Researcher: The target is D-aminoacyl-tRNA deacylase from Thermomicrobium roseum, with this sequence: MRVLLQRVSEASVTVDGTLVSSIGQGVLLLVGVRHGDDRATAEWLAHKVAHLRIFEDEAGKMNRSLLDVGGSALVVSQFTLYADVRKGRRPSFIEAAPPNEARPLVDTFAETLRALGVPVETGVFGAHMDVALVNDGPVTIWLDSAELRGGSLD

The starting nanobody, numbered sequentially along its chain, is: QVQLVESGGGSAQPGGSLRLSCAVSGSISSIIILGWFRQAPGKQRELVARIVVKLGITNYADSVKGRFTISRDNGWNTVYLQSNSLKPEDSAVYYCNVYTYDKETKRSSRYWGQGTQVTVSS

Backbone model:
Amino acid sequence: MRVLLQRVSEASVTVDGTLVSSIGQGVLLLVGVRHGDDRATAEWLAHKVAHLRIFEDEAGKMNRSLLDVGGSALVVSQFTLYADVRKGRRPSFIEAAPPNEARPLVDTFAETLRALGVPVETGVFGAHMDVALVNDGPVTIWLDSAELRGGSLD
Amino acid sequence: QVQLVESGGGSAQPGGSLRLSCAVSGSISSIIILGWFRQAPGKQRELVARIVVKLGITNYADSVKGRFTISRDNGWNTVYLQSNSLKPEDSAVYYCNVYTYDKETKRSSRYWGQGTQVTVSS
Repeated sequence: MRVLLQRVSEASVTVDGTLVSSIGQGVLLLVGVRHGDDRATAEWLAHKVAHLRIFEDEAGKMNRSLLDVGGSALVVSQFTLYADVRKGRRPSFIEAAPPNEARPLVDTFAETLRALGVPVETGVFGAHMDVALVNDGPVTIWLDSAELRGGSLD
Repeated sequence: QVQLVESGGGSAQPGGSLRLSCAVSGSISSIIILGWFRQAPGKQRELVARIVVKLGITNYADSVKGRFTISRDNGWNTVYLQSNSLKPEDSAVYYCNVYTYDKETKRSSRYWGQGTQVTVSS
């Protein structure tokens, strides 16, 4: 499971010219699901995101989490995080889970953040979305469960 | 819709206590998170305390940990902030906040009270 995290002062999703969701201070989370991902992986990544210290304290040091600052998350499904661009000019997405596998795991990720105390807004799964953001920093972090857990016990 | 009314603000001496209250009315069944934020002049609004309805999980800002306690009544009609050992740095407008999520419509909202002033003498 992959998450591209961007720290934002604001972010929003528009579909067909209609504002669907918006947040102020927090994070935009682009979430990709791979074949073989499970609920435990989605929950583990959500915990990691909620506690990651990516906000500055009063001394200007990254000592605050999303939970510490009371920030919101905007969760957007993004299967293209599993793009394979090693062969030819057209990206391959064969590792990306199909919609029926991906949707429940993106939902689990969002629900786990809510249960931890993070207000969560979502895009529309499978829609063409216009995603607007102000990256505050900038701060952009790549999280890949396979790299972070290494297929380990925990 | 959810409506929020704060009360219990006012003046205190250093080391004193105030109990802030937030009356919650309207569509309270969709409430996921209740919290208190504060904003001092020229500062950004910051989290003070929050409680997650379903699990009862609480979070506190480091600056208030051990001094402030968030609580609620059994019906979630009132949320409290017991503010002990008050310091001049605690002077701010305190806001009640509610996050709602409706799983059926997949719509969420944040609601803010009007704020209540807390002033701690320097």

Modeller: All the structures and outcomes here are computed predictions, not measurements.

Researcher: The first variant is Y101Q/S108G, in the nanobody's CDR3. Y101 packs against the target's R114, and S108 hydrogen-bonds to the target's E121. What happens?

Modeller: The pair is predicted to impair binding severely, and no reliable complex emerges. Glutamine lacks the aromatic ring, while glycine drops the hydroxyl and loosens the backbone. Either could be responsible.

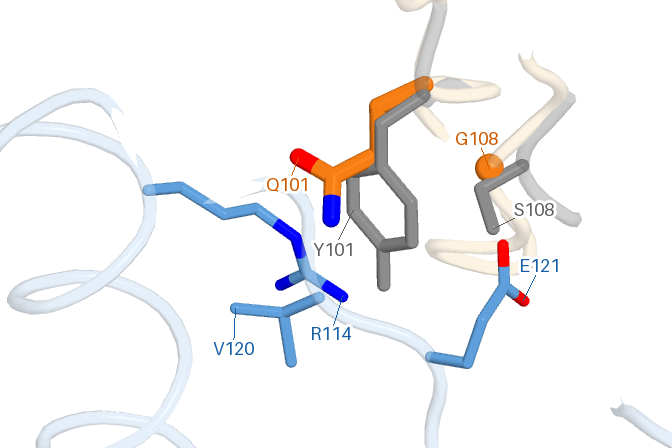
Y101Q/S108G is laid onto the baseline pose near R114, V120 and E121, with old side chains gray, new ones orange and target residues blue. In every panel, a dashed line is a polar contact in that particular model; the discussion ignores those that don't recur across predictions.

Researcher: What about Y101K alone, replacing the ring that rests on the target's R114?

Modeller: Predicted binding is sharply reduced, with the nanobody's placement left uncertain. Tyrosine offers arginine a flat surface to lie against. Lysine removes that surface and brings a like charge, so losing the ring probably matters here.

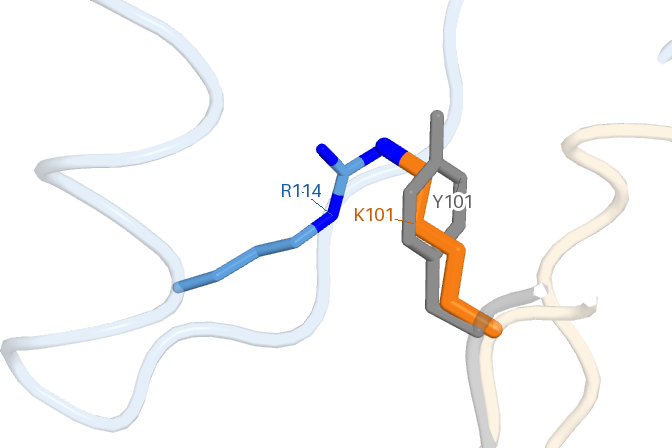
Y101K is overlaid on the baseline pose beside the target's R114.

Researcher: Next is I33E/R50V. I33 in CDR1 sits against the target's G117, V118 and P119 loop. R50 in CDR2 packs against the target's L67 and G117 and hydrogen-bonds to their backbones.

Modeller: The predicted effect is strongly negative, and the docking cannot be trusted. Glutamate puts a charge against a nonpolar patch, and valine's side chain cannot donate hydrogen bonds. Their separate costs are unknown.

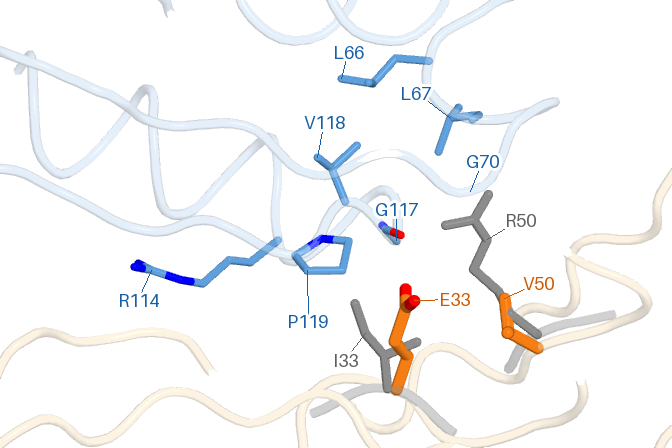
I33E/R50V is superimposed on the baseline pose near the target's L67 and G117 to P119.

Researcher: And L55Y/Y99F? L55 in CDR2 only grazes the target's A115. Y99 in CDR3 packs against the target's R114, P119 and V120, hydrogen-bonding to R114 and the V120 backbone.

Modeller: These swaps are predicted to diminish binding greatly, leaving no dependable pose. Phenylalanine keeps the ring but loses the hydrogen-bonding hydroxyl. That is a plausible cause, though the added bulk at 55 could also contribute.

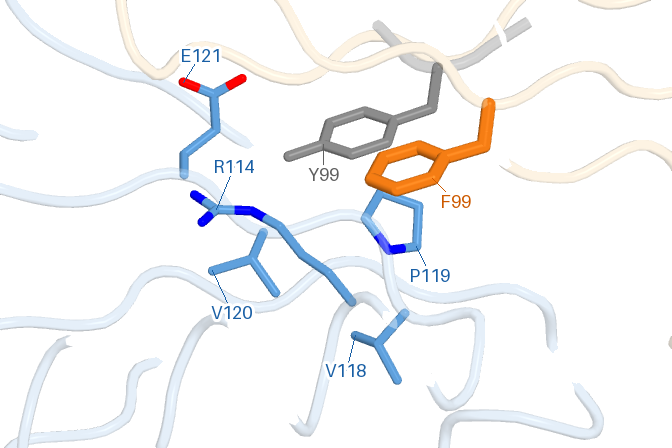
Y99F is shown with the target's R114 and V118 to E121.

Researcher: How does I33S fare, at the position covering the target's G117 to P119?

Modeller: It is predicted to impair binding heavily, and the complex is poorly defined. Serine is small and polar, so it probably leaves uncovered the loop surface that isoleucine buries.

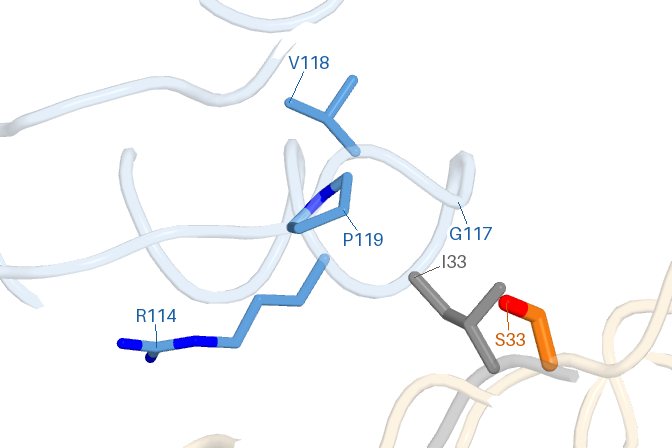
I33S appears beside the target's R114, G117, V118 and P119.

Researcher: Then comes S30K in CDR1, where the serine has no consistent contact with the target.

Modeller: This swap is predicted to boost binding greatly, and it becomes the baseline. K30 makes no consistent contact either, and a salt bridge between the nanobody's D62 and the target's R64 disappears. The contacts don't explain the gain. In this baseline, the nanobody's S108 also hydrogen-bonds to the target's V120 backbone, and its K106 pairs with the target's D107.

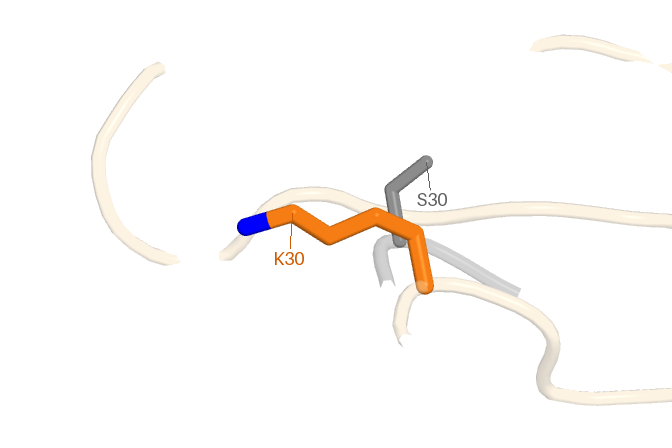
S30K is shown with no target residue close enough to draw.

Researcher: With K30 in place, what does I33Y/Y101K do? I33 lies on the target's G117 to P119, and Y101 on its R114.

Modeller: Predicted binding is greatly reduced, without a credible pose. Tyrosine may be too large at 33, but Y101K was already predicted to be very costly alone, so this says little about I33Y.

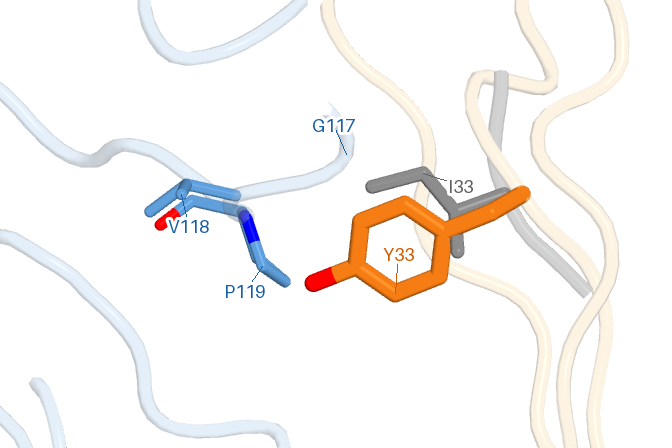
I33Y is placed on the baseline pose against the target's G117, V118 and P119.

Researcher: Consider N59D/S108V. N59 in CDR2 has no regular contact, while S108 hydrogen-bonds to the target's E121 and V120 backbone.

Modeller: Together they have a large negative predicted effect, and no binding mode stands out. Valine has no hydroxyl to offer that target strand, and aspartate adds a negative charge. Either might be the cause.

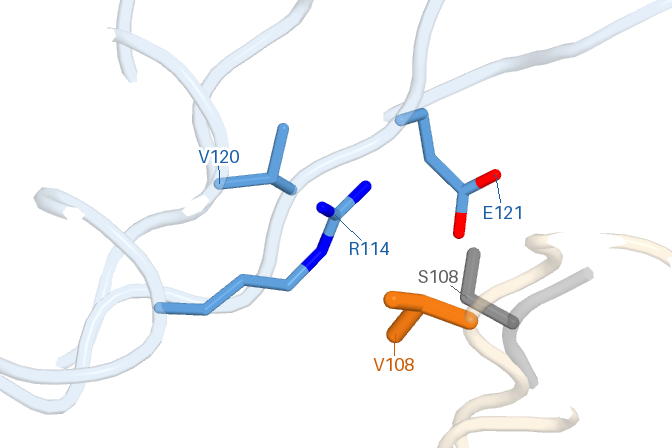
S108V is overlaid on the baseline pose near the target's R114, V120 and E121.

Researcher: What of Y99E/R110K? Y99 packs against the target's R114 and P119 and hydrogen-bonds to R114 and the V120 backbone. R110, also in CDR3, hydrogen-bonds to the target's S72 and rests on P119.

Modeller: The variant is predicted to diminish binding drastically, and its position on the target is unresolved. Glutamate could in principle pair with R114, but it gives up the ring against P119. Lysine keeps the charge but lacks arginine's broad, flat tip. Both losses could matter.

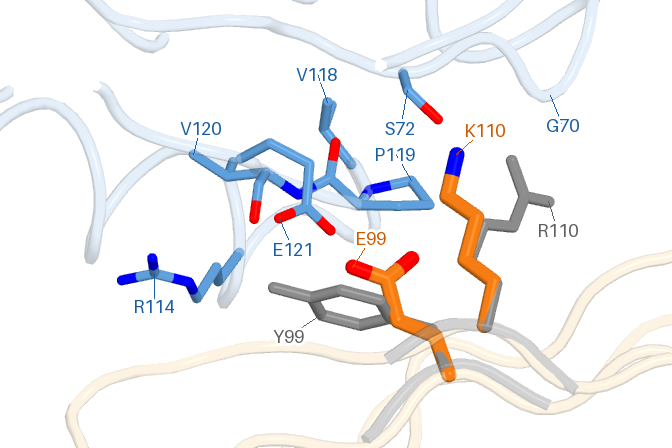
Y99E/R110K is laid onto the baseline pose near the target's S72, R114 and V118 to E121.

Researcher: Now I32Y in CDR1, where the isoleucine just brushes the target's R114.

Modeller: Predicted binding is essentially unchanged, so the baseline keeps I32. Y32 packs against R114 and P119 and hydrogen-bonds to the V120 backbone. Meanwhile the nanobody's Y99 loses its contacts with R114 and that backbone, and R110 gains a hydrogen bond to the target's S22 backbone. One tyrosine seems to take over the other's job, which would explain the even trade.

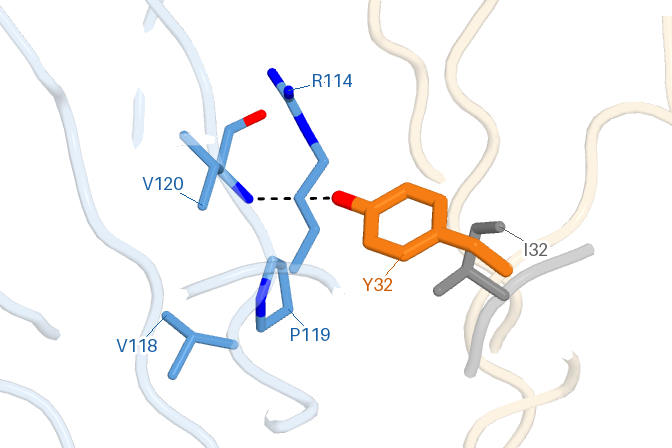
I32Y is shown against the target's R114, V118, P119 and V120.

Researcher: How about Y101H/K106Y in CDR3? Y101 leans on the target's R114, and K106 forms a salt bridge with its D107.

Modeller: The predicted effect is heavily negative, with no trustworthy arrangement of the two proteins. Histidine offers a smaller, more polar ring, and tyrosine at 106 cannot form the salt bridge. Both touch contacts on the same target helix, so the blame can't be divided.

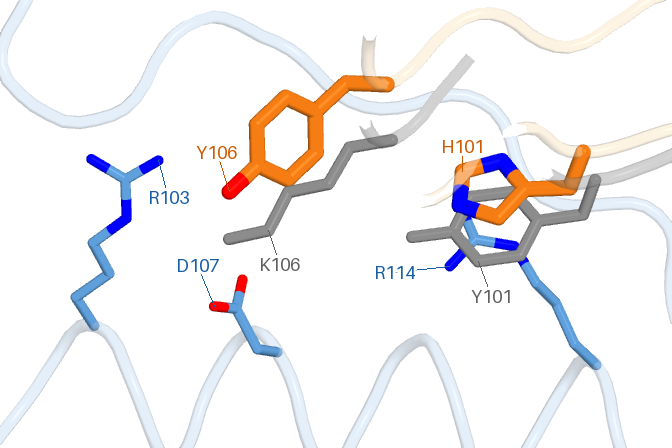
Y101H/K106Y appears with the target's R103, D107 and R114.

Researcher: Take L55R/Y99D. L55 has no lasting contact in this baseline, and Y99 engages the target's R114, P119 and V120.

Modeller: Predicted binding is much reduced, and the pose is unreliable. Aspartate is probably too short and polar to stand in for tyrosine, despite the nearby R114. The long, charged arginine at 55 may add a cost of its own.

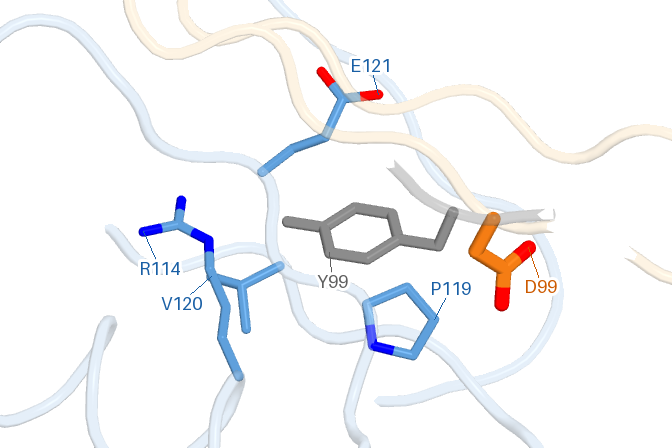
Y99D is shown near the target's R114, P119, V120 and E121.

Researcher: And N59K/S108Y? N59 has no steady partner, while S108 hydrogen-bonds to the target's V120 backbone and E121.

Modeller: This combination is predicted to impair binding strongly, and no convincing complex forms. Tyrosine has a hydroxyl but holds it much farther out than serine does, so it may not fit beside the strand. The charge added at 59 remains another possible cause.

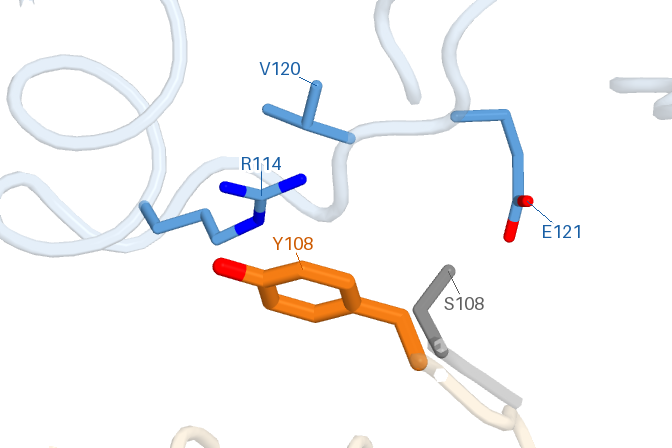
S108Y is superimposed on the baseline pose by the target's R114, V120 and E121.

Researcher: What does Y99I do alone, replacing the tyrosine that meets the target's R114, P119 and V120?

Modeller: It is predicted to diminish binding sharply, leaving the docking uncertain. A nonpolar side chain is evidently not enough. Tyrosine's reach, flat ring and hydroxyl probably matter in combination, which fits the other swaps at 99.

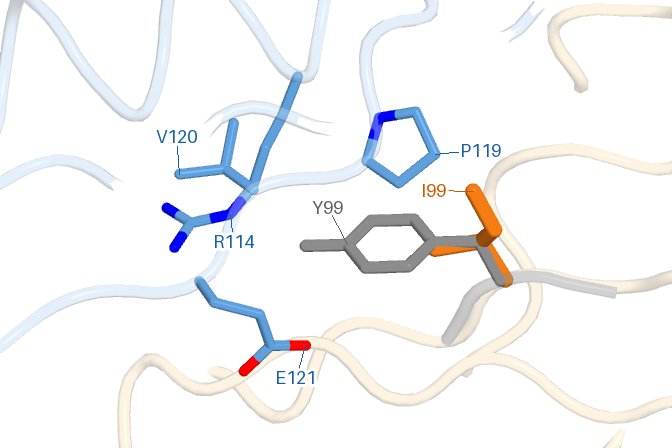
Y99I is overlaid on the baseline pose near the target's R114 and P119 to E121.

Researcher: Next is I32Y/L55S. I32 makes only glancing contact with the target's R114, and L55 has no persistent contact.

Modeller: The pair is predicted to improve binding substantially, and both swaps join the baseline. Y32 again packs against R114 and P119 and bonds to the V120 backbone, leaving Y99 with only P119. S55 just grazes the target's A115, and S108 gains packing against E121. Since I32Y alone was neutral, L55S makes the difference in this background, though it may depend on Y32. Its faint contact doesn't explain so large a gain, but a small polar residue may suit the interface edge better than leucine.

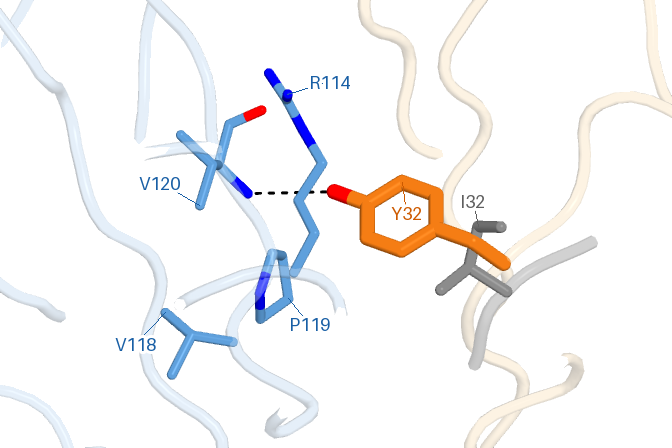
I32Y, from the I32Y/L55S variant, is shown with the target's R114, V118, P119 and V120.

Researcher: What about R50M? Here R50 packs against the target's L67 and hydrogen-bonds to its backbone.

Modeller: Predicted binding is reduced, though less drastically than in the other losses, and R50 stays. M50 packs against the target's G117, and the L67 contacts at this position are gone. Methionine keeps a long side chain but cannot donate a hydrogen bond, which is the likely cost.

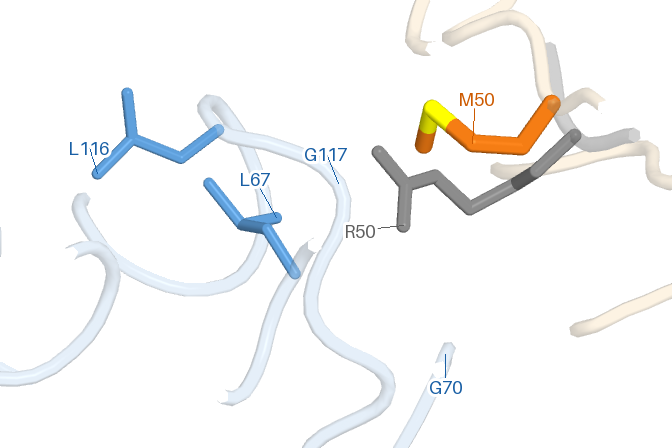
R50M appears among the target's L67, G70, L116 and G117.

Researcher: Then Y32K/Y99F. Y32 packs against the target's R114 and P119 and hydrogen-bonds to its V120 backbone, while Y99 rests on P119.

Modeller: The predicted effect is severely negative, with no secure pose. Lysine puts a positive charge near R114, and with phenylalanine at 99, neither position has a tyrosine hydroxyl for V120. That is a reasonable explanation, but the swaps aren't separated.

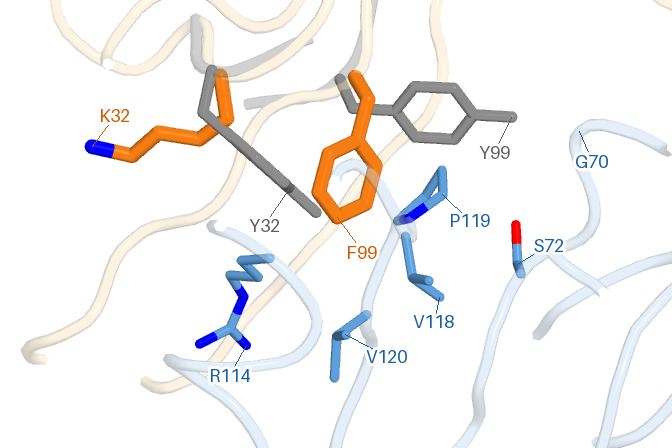
Y32K/Y99F is laid onto the baseline pose near the target's R114 and V118 to V120.

Researcher: Which design comes out best overall?

Modeller: S30K/I32Y/L55S, with a confidently modelled interface and predicted binding far above the start: QVQLVESGGGSAQPGGSLRLSCAVSGSISKIYILGWFRQAPGKQRELVARIVVKSGITNYADSVKGRFTISRDNGWNTVYLQSNSLKPEDSAVYYCNVYTYDKETKRSSRYWGQGTQVTVSS

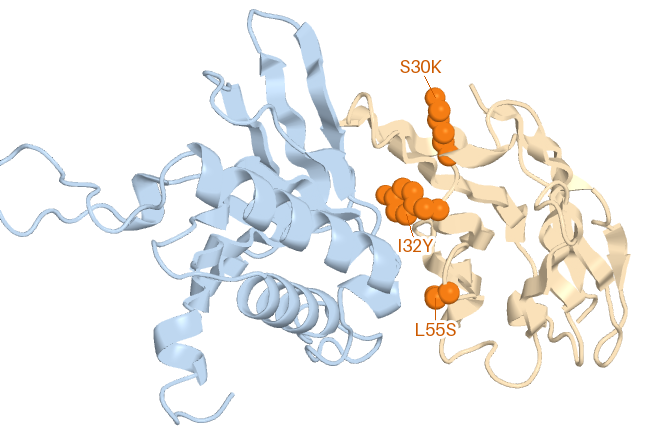
The final complex shows the target in pale blue, the nanobody in pale orange and the changed side chains as orange spheres.

Researcher: So what does this target want from a binder?

Modeller: The predictions favor nonpolar and aromatic cover for the target's R114 and its G117 to P119 loop, with hydrogen bonds to the exposed backbone nearby. On the nanobody, that means isoleucine at 33, tyrosine at 99 and 101, and a tyrosine that reaches the V120 backbone, a role Y32 takes in the best design. Position 50 favors arginine, which bonds to the target's L67 backbone, as N59 also does in the final model.

Around this core, the framework's F37 and L47 cover the target's G70. The small S108 bonds to the V120 backbone, K106 pairs with the target's D107, and R110 reaches its E121 and S22 backbone. The evidence for keeping 59, 106, 108 and 110 comes only from paired swaps.

The predictions argue against a small polar residue at 33, lysine at 101, isoleucine at 99 and losing the hydrogen-bond donor at 50. They favor lysine at 30 and, alongside Y32, serine at 55, both edge positions with little direct contact.